# Antibody Fv variants against a Streptomyces DUF7683 domain-containing protein

Target, the DUF7683 domain-containing protein: MRIVVARYEKDADSPDSVTDLSTVDVNAVSAMLGVPAAELTDVYPLEKPHRSELQRLTGVGLDLDHYEYFLEVLAD

Starting Fv, with heavy (HC) and light (LC) chains each numbered sequentially: VH: QVQLVQSGAEVKKPGSSVKVSCKASGGTFRLYAISWVRQAPGQGLEWMGGISQFFDITNYAQKFQGRVTITADESTSTAYMELSSLRSEDTAVYYCARSLRRSPSAIGIWGQGTMVTVSS VL: DIQMTQSPSTLSASVGDRVTITCRASRDINEFLAWYQQKPGKAPKLLIYLADDLESGVPSRFSGSGSGTEFTLTISSLQPDDFATYYCQQNLIGSPPTFGGGTKVEIK

In silico complex, binder last:
């Protein structure tokens, strides 16, 4: 399981930033999203309620006025 | 400036299928998710499923799993919802709606609705 | 699925009244709640998303509050255009969206 945070400019077809979360505890990601760890298989939008915990876990700040952010669960 | 225009009202017999279209104008069609929501006469709103072309994801409410098919055609900016094995309880107005984001987290812009009547 | 319980089901009020509608989720949905207005024969219109964020073009007399399981929609001074049915909707990530049963706001 590989987890990334992808940042997209409005109307962009590809992310302009990807942060790999290989060192982050999967259980902490599960708790932040409210999704059981065994069910982390999809793409999850990152919204204002996630800002504080995401910053704490990853150092990624959400600038939701200018960007869209998604947590993407990828196969190894 | 974005508009969602749905196909016209339909009268169907029990056991048949219906396919409702939802044409988007304005904006970038593939970047936003389309949801389908229905409302029976005098009743509340019920989410049926949605599609994100950008992420290639289609999700269905458990109640409709196996009876509903949601698709999209980017070349015509049109989404479709097909409901099979129709029953009288499926009589409702069917709405398409565009999300505020590339995946369905909140629904912003709604089509005008399509009345589907199922009667013998 | 997450059940949304909305109250009251019907509310009678006069122009100028302060109106409060409540919505309760069957489990913690954080701030992932939206409010919609629907008039007869029309599609729903988004008023508020993320519990308290006002959609563009929505009058400032509308406000939302709450988190977790308890949410409110408030109309500070009811206007003639506000007689409608209101729905809450949860969209907690990883769960299928579900709506409350609606609150019809009628002229007293």
């Amino acid at each position: 399981m590989r987890i990334v945070v992808a940042r997209y400019e409005k109307d962009a077809d590809s992310p302009d930033s990807v942060t790999d979360l290989s060192t982050v505890d999967v259980n902490a990601v599960s708790a932040m999203l409210g999704v059981p760890a065994a069910e982390l298989t999809d793409v999850y939008p990152l919204e204002k309620p996630h800002r504080s915990e995401l910053q704490r876990l990853t150092g990624v700040g959400l600038d939701l006025d200018h960007y869209e952010y998604f947590l993407e669960v990828l196969a190894d | 400036q974005v508009q969602l225009v749905q196909s016209g009202a339909e009268v169907k017999k029990p056991g048949s299928s219906v396919k409702v279209s939802c044409k988007a104008s304005g904006g970038t069609f593939r970047l936003y998710a389309i949801s389908w929501v229905r409302q029976a006469p005098g009743q509340g709103l019920e989410w049926m499923g949605g599609i994100s072309q950008f992420f290639d994801i289609t999700n269905y409410a458990q109640k409709f799993q196996g009876r509903v098919t949601i698709t999209a055609d980017e070349s015509t900016s049109t989404a479709y919802m097909e409901l099979s094995s129709l029953r009288s309880e499926d009589t409702a107005v069917y709405y398409c709606a565009r999300s505020l984001r590339r995946s369905p987290s909140a629904i912003g812009i709604w089509g005008q609705g399509t009345m589907v009547t199922v009667s013998s | 699925d997450i059940q949304m319980t909305q109250s009251p089901s019907t509310l009678s009020a006069s122009v100028g009244d302060r109106v409060t509608i409540t919505c309760r989720a069957s489990r913690d949905i954080n701030e992932f709640l939206a409010w919609y207005q629907q008039k007869p024969g029309k599609a729903p219109k988004l008023l508020i998303y993320l519990a308290d964020d006002l959609e563009s073009g929505v009058p400032s007399r509308f406000s939302g509050s709450g988190s977790g399981t308890e949410f409110t929609l408030t109309i500070s001074s009811l206007q003639p255009d506000d007689f409608a049915t209101y729905y809450c909707q949860q969209n907690l990530i990883g769960s299928p969206p579900t709506f409350g049963g609606g609150t019809k706001v009628e002229i007293k």

All structures and binding changes here were predicted by computer, and none was measured experimentally.

## 1. HC Phe55Ile

HC Phe55, in CDR-H2, lay against Val43 and Phe70 on the target's strands. With isoleucine there, predicted affinity was far lower, and the starting Fv remained the working design. The variant could not be placed reliably on the target. Isoleucine is also hydrophobic, so the ring's reach and flat face probably mattered.

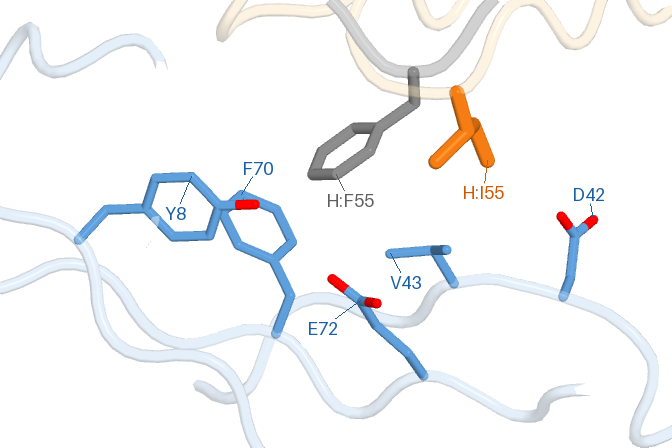
HC Phe55Ile near target Tyr8, Val43 and Phe70, with the old side chain gray, the new one orange and target residues blue. The close-ups each come from a single predicted structure, whose polar contacts are dashed; some don't hold up in repeat predictions, and the text doesn't count them.

## 2. HC Phe54Trp

The neighboring HC Phe54 rested on target Tyr8 and Asp13. Tryptophan was disfavored by the calculation and was not kept. No dependable binding geometry emerged, so the cause is uncertain, though the larger ring may have been hard to accommodate.

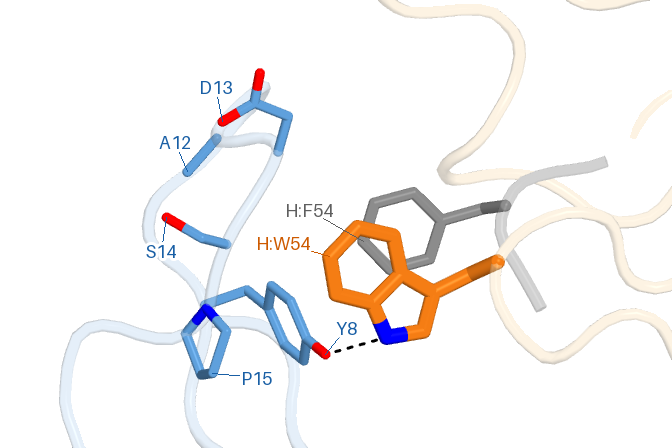
HC Phe54Trp beside target Tyr8, Ala12 and Asp13.

## 3. HC Ser103Leu

In CDR-H3, HC Ser103 only grazed target Pro45 and Phe70. The leucine variant was predicted to bind better and became the working design. Leu103 settled against target Val43, Tyr44, Pro45 and Phe70, apparently covering a hydrophobic patch that the small, polar serine had left open.

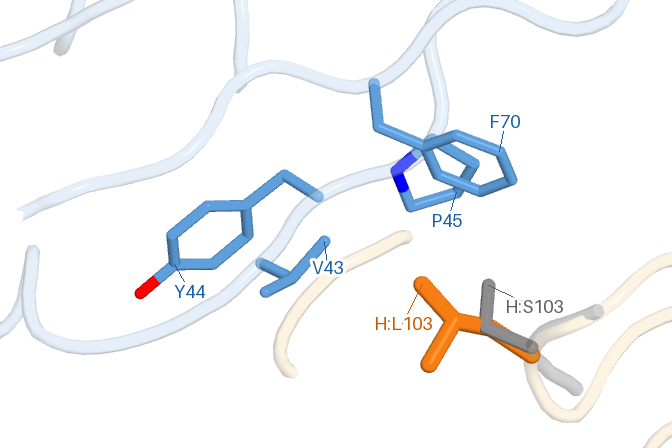
HC Ser103Leu with target Val43, Tyr44, Pro45 and Phe70.

## 4. HC Thr28Ser

HC Thr28, in CDR-H1, made glancing contact with target Asp11. The variant scored about level with the working design, which stayed unchanged. Serine brushed Asp11 just as lightly, suggesting that threonine's extra methyl group contributed little.

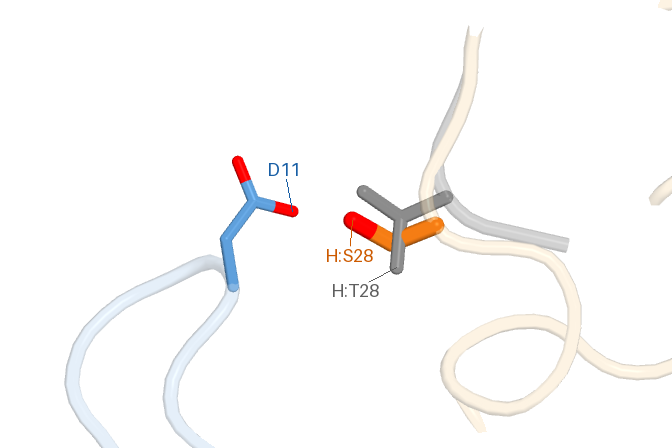
HC Thr28Ser next to target Asp11.

## 5. HC Arg102Asp

HC Arg102, in CDR-H3, lay against target Tyr8, Glu68 and Phe70 and hydrogen-bonded to the backbone of Glu9, Lys10 and Ala12. It also held Glu68 through a salt bridge and a backbone hydrogen bond.

The calculation strongly disfavored aspartate, and the swap was dropped. The variant's position on the target was uncertain. A short, acidic side chain cannot donate arginine's hydrogen bonds and would probably repel Glu68.

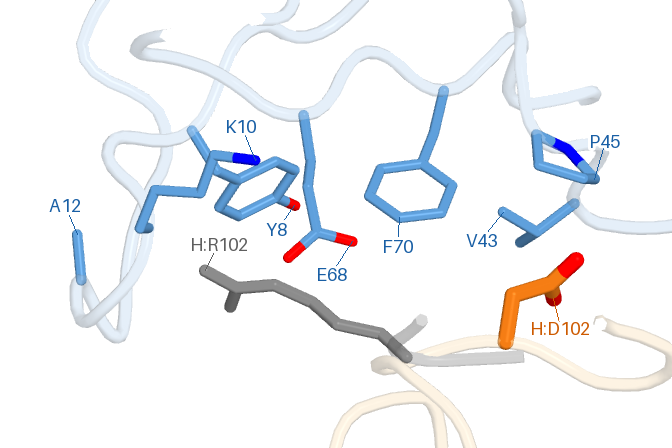
HC Arg102Asp, with the variant laid onto the earlier design's pose, among target Tyr8, Lys10, Ala12, Glu68 and Phe70.

## 6. HC Pro104Val

HC Pro104, also in CDR-H3, had no consistent contact with the target. Predicted affinity was higher with valine, and the swap was carried forward. Val104 stayed clear of the target too, so contacts did not explain the gain. Releasing proline's backbone constraint may have helped the loop position its neighbors.

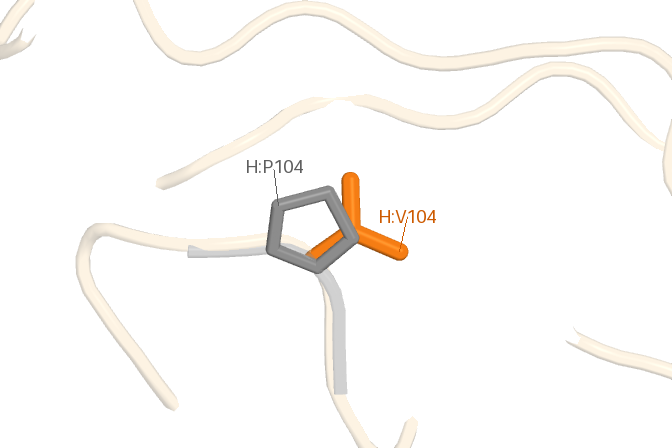
HC Pro104Val, with no target residue close enough to draw.

## 7. HC Phe55Met, LC Leu50Val and LC Asp52His

HC Phe55 covered target Val43 and Phe70. In CDR-L2, LC Leu50 leaned on target Glu47 and Lys48, and LC Asp52 formed a salt bridge with Lys48.

This variant scored far below the working design and was set aside. It yielded no trustworthy complex. Losing the ring, shortening the leucine and removing the negative charge could each have hurt, and their effects could not be separated.

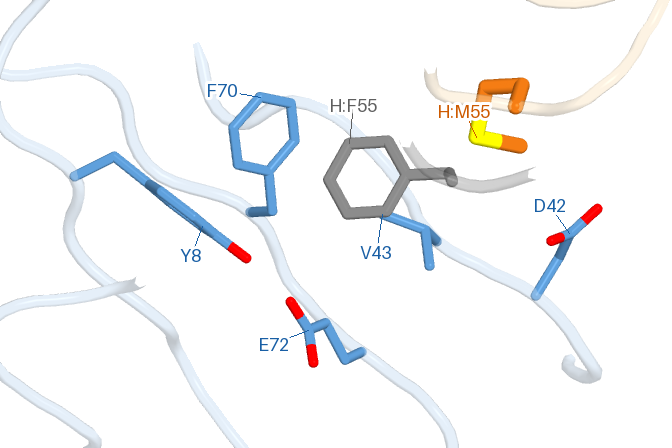
HC Phe55Met near target Tyr8, Val43 and Phe70.

## 8. LC Glu31Met

LC Glu31, in CDR-L1, touched Pro49 in a target helix. Methionine was favored by the calculation and entered the working design. Met31 lay along target Lys48. Its flexible, nonpolar side chain probably suited the hydrocarbon stem of that lysine, whose charge was already paired with aspartates in CDR-L2.

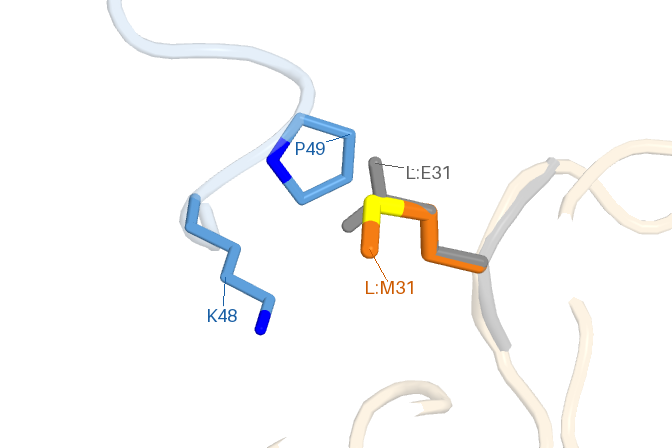
LC Glu31Met beside target Lys48 and Pro49.

## 9. HC Gln53Pro, HC Phe54Ile and HC Ser99Ala

Of these residues, only HC Phe54 regularly met the target, at Tyr8 and Asp13. The combination was predicted to bind worse and was not adopted.

Ile54 kept the Asp13 contact but lost Tyr8, while Pro53 and Ala99 stayed off the target. HC Phe55 picked up Tyr8, HC Leu31 reached Asp13, and HC Ile57 reached Val43. These added contacts did not account for the decline. Proline may have strained CDR-H2, but no swap was tested alone.

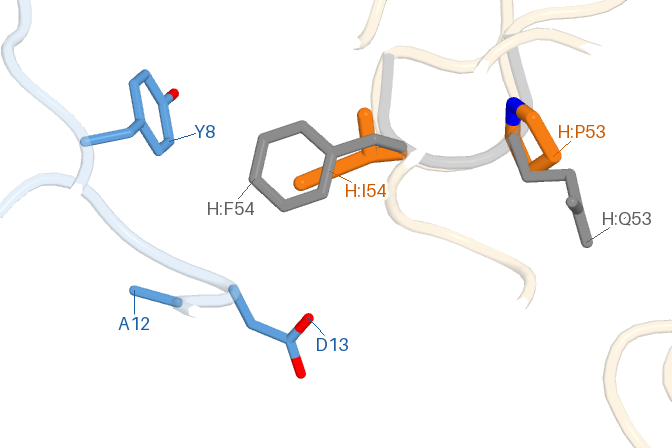
HC Phe54Ile and HC Gln53Pro near target Tyr8, Ala12 and Asp13.

## 10. HC Ser52Leu

HC Ser52, in CDR-H2, made no lasting contact with the target. Leucine gave a much lower predicted affinity, so serine stayed.

Leu52 did not engage the target either. HC Tyr32 gained a hydrogen bond to target Asp11, while HC Arg102 lost its bond to the Lys10 backbone. The extra bulk may have displaced nearby binding loops.

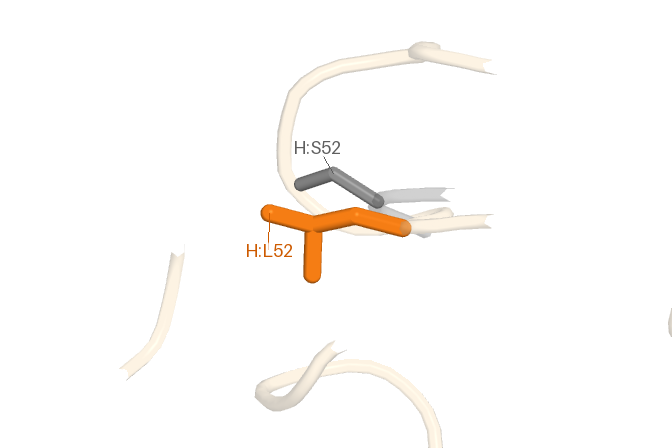
HC Ser52Leu, with no target residue within drawing range.

## 11. HC Ser52Leu, HC Phe54Ile and LC Ser95Asn

HC Phe54 contacted target Tyr8 and Asp13, whereas HC Ser52 and LC Ser95, in CDR-L3, had no regular target partner. Together the swaps were strongly disfavored by the calculation, and none was retained.

All the new side chains lacked stable target contacts. HC Phe55 lost target Phe70, and HC Arg102 again lost its hydrogen bond to Lys10. Ser52Leu was the likeliest cause, having produced a large drop on its own.

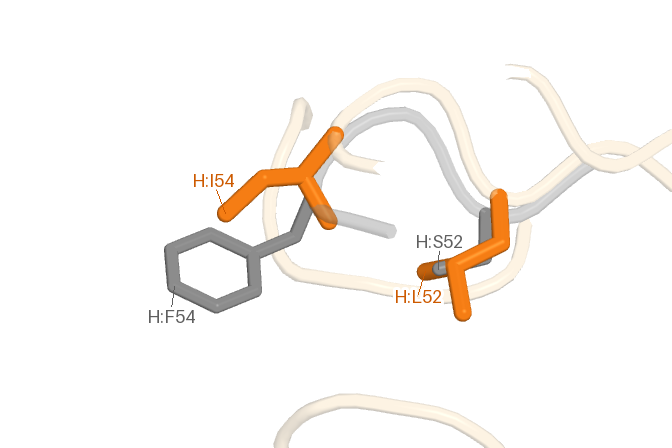
HC Phe54Ile and HC Ser52Leu, with the old binder laid onto the new pose and no target residue near enough to draw.

## 12. HC Arg30Lys, HC Leu31Lys and HC Arg101Gln

In CDR-H1, HC Arg30 formed a salt bridge with target Asp13, and HC Leu31 rested on Asp11. HC Arg101, in CDR-H3, paired with target Glu47 and touched Glu68, but sat near the like-charged Lys10. Predicted affinity was essentially unchanged, and the working design stood.

Lys30 had no regular partner, Lys31 skimmed Asp11, and Gln101 lightly touched Pro45, Glu47, Glu68 and Phe70. HC Ile57 gained target Val43, while HC Arg102 lost its backbone hydrogen bond with Glu68. The lost salt bridges may have mattered little, or relief of the Lys10 repulsion may have offset them.

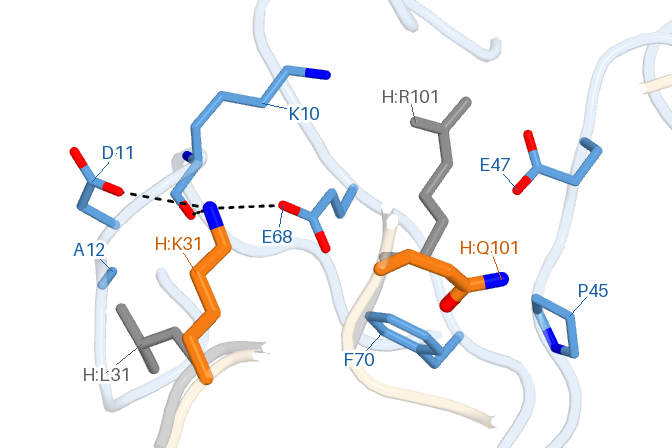
HC Leu31Lys and HC Arg101Gln with target Lys10, Asp11, Glu47 and Glu68.

## 13. LC Asp53Ser

LC Asp53, in CDR-L2, made a salt bridge with target Lys48. The serine variant scored below the working design and was discarded.

Ser53 still hydrogen-bonded to Lys48, but LC Met31 lost contact with that lysine and LC Leu50 lost its backbone hydrogen bond to it. The negative charge probably helped hold Lys48 where these neighbors could engage it.

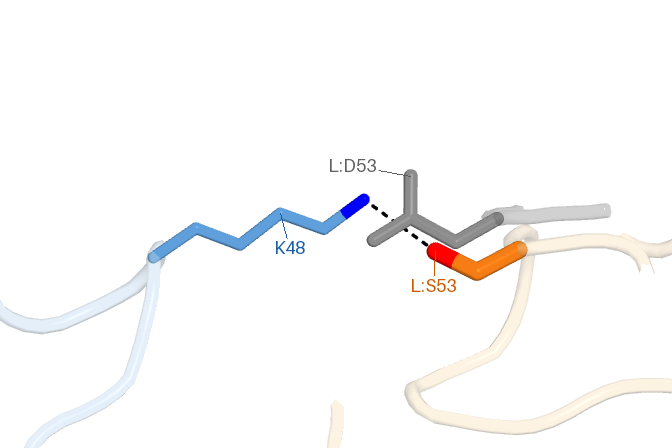
LC Asp53Ser facing target Lys48.

## 14. HC Thr28Ser, HC Phe54Ile and LC Leu92Gly

HC Phe54 sat against target Tyr8 and Asp13. Neither HC Thr28 nor LC Leu92, in CDR-L3, consistently touched the target in the working design. The variant was predicted to bind better, and all three swaps were kept.

Ser28 grazed Asp11, Ile54 touched Asp13, and Gly92 stayed off the target. HC Leu31 gained Asp13, HC Phe55 gained Tyr8 and HC Ile57 gained Val43, while LC Leu50 no longer leaned on Lys48. The same HC gains had appeared in the disfavored variant 9, so they could not alone explain the result. Thr28Ser had been neutral earlier. Glycine may have relaxed CDR-L3, but its effect was not isolated.

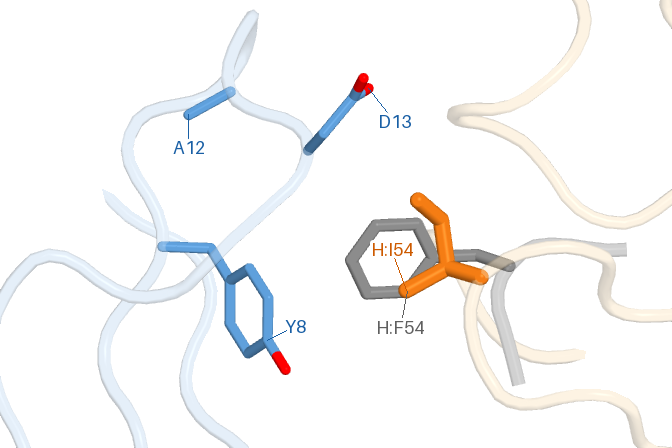
HC Phe54Ile near target Tyr8, Ala12 and Asp13.

## 15. HC Arg102Gln

HC Arg102 still lay against target Tyr8 and Phe70, paired with Glu68, and bonded to the backbone of Glu9, Lys10 and Ala12. With glutamine, the variant scored far below the working design and was rejected.

Gln102 instead hydrogen-bonded to the Val43 backbone and touched Pro45 and Phe70. HC Arg101 left Glu47 and took over interactions with Tyr8, Ala12 and Glu68, while HC Leu103 lost Val43. This shift suggested that the site favors an arginine, and that supplying it from position 101 pulled CDR-H3 out of register.

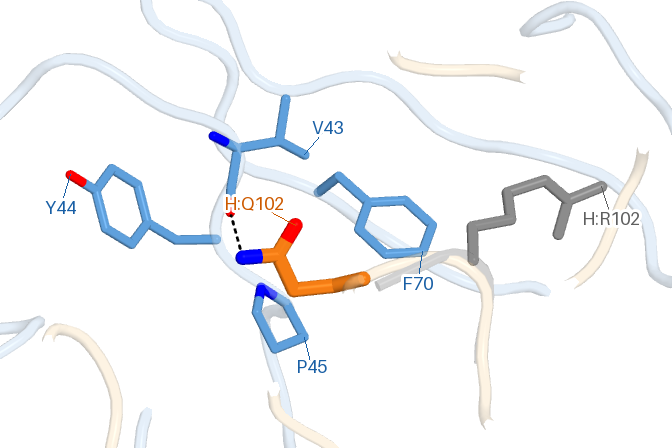
HC Arg102Gln, with the old binder laid onto the new pose, beside target Val43, Tyr44, Pro45 and Phe70.

## The final design

Variant 14 was the best overall, with a confidently modelled interface and a predicted affinity far higher than the starting Fv's. It carried HC Thr28Ser, Phe54Ile, Ser103Leu and Pro104Val, plus LC Glu31Met and Leu92Gly.

Final sequence: VH: QVQLVQSGAEVKKPGSSVKVSCKASGGSFRLYAISWVRQAPGQGLEWMGGISQIFDITNYAQKFQGRVTITADESTSTAYMELSSLRSEDTAVYYCARSLRRLVSAIGIWGQGTMVTVSS VL: DIQMTQSPSTLSASVGDRVTITCRASRDINMFLAWYQQKPGKAPKLLIYLADDLESGVPSRFSGSGSGTEFTLTISSLQPDDFATYYCQQNGIGSPPTFGGGTKVEIK

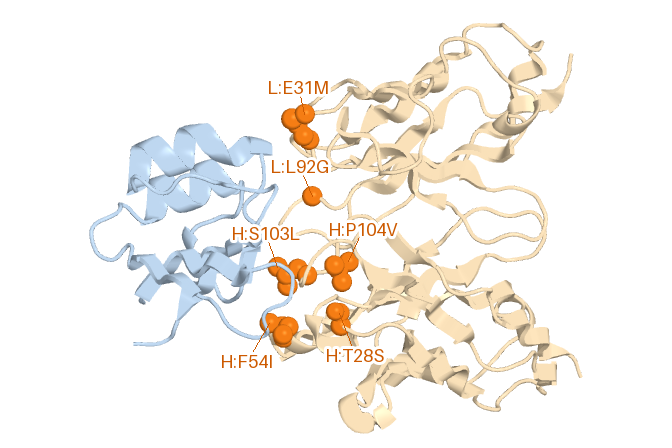
The final complex, with the target pale blue, the binder pale orange and side chains that differ from the start as orange spheres.

## What this target wants from a binder

The predictions favored arginine at HC 102, pairing with target Glu68 and bonding to the backbone of Glu9, Lys10 and Ala12. Over the hydrophobic surface around target Val43 and Phe70, they favored an aromatic ring at HC 55 and leucine at HC 103. HC Ile57 and LC Ile93 extended this cover in the final model.

At the target's helix, the calculations preferred nonpolar methionine at LC 31 and a negative charge at LC 53. LC Asp52 also paired with Lys48 and LC Phe32 covered Pro49 and His50, though neither was tested alone. Away from the target, valine was favored over proline at HC 104.

The swaps to avoid, by prediction, were aspartate or glutamine at HC 102, isoleucine at HC 55, tryptophan at HC 54, serine at LC 53, and bulky leucine at HC 52, even though that position did not itself engage the target.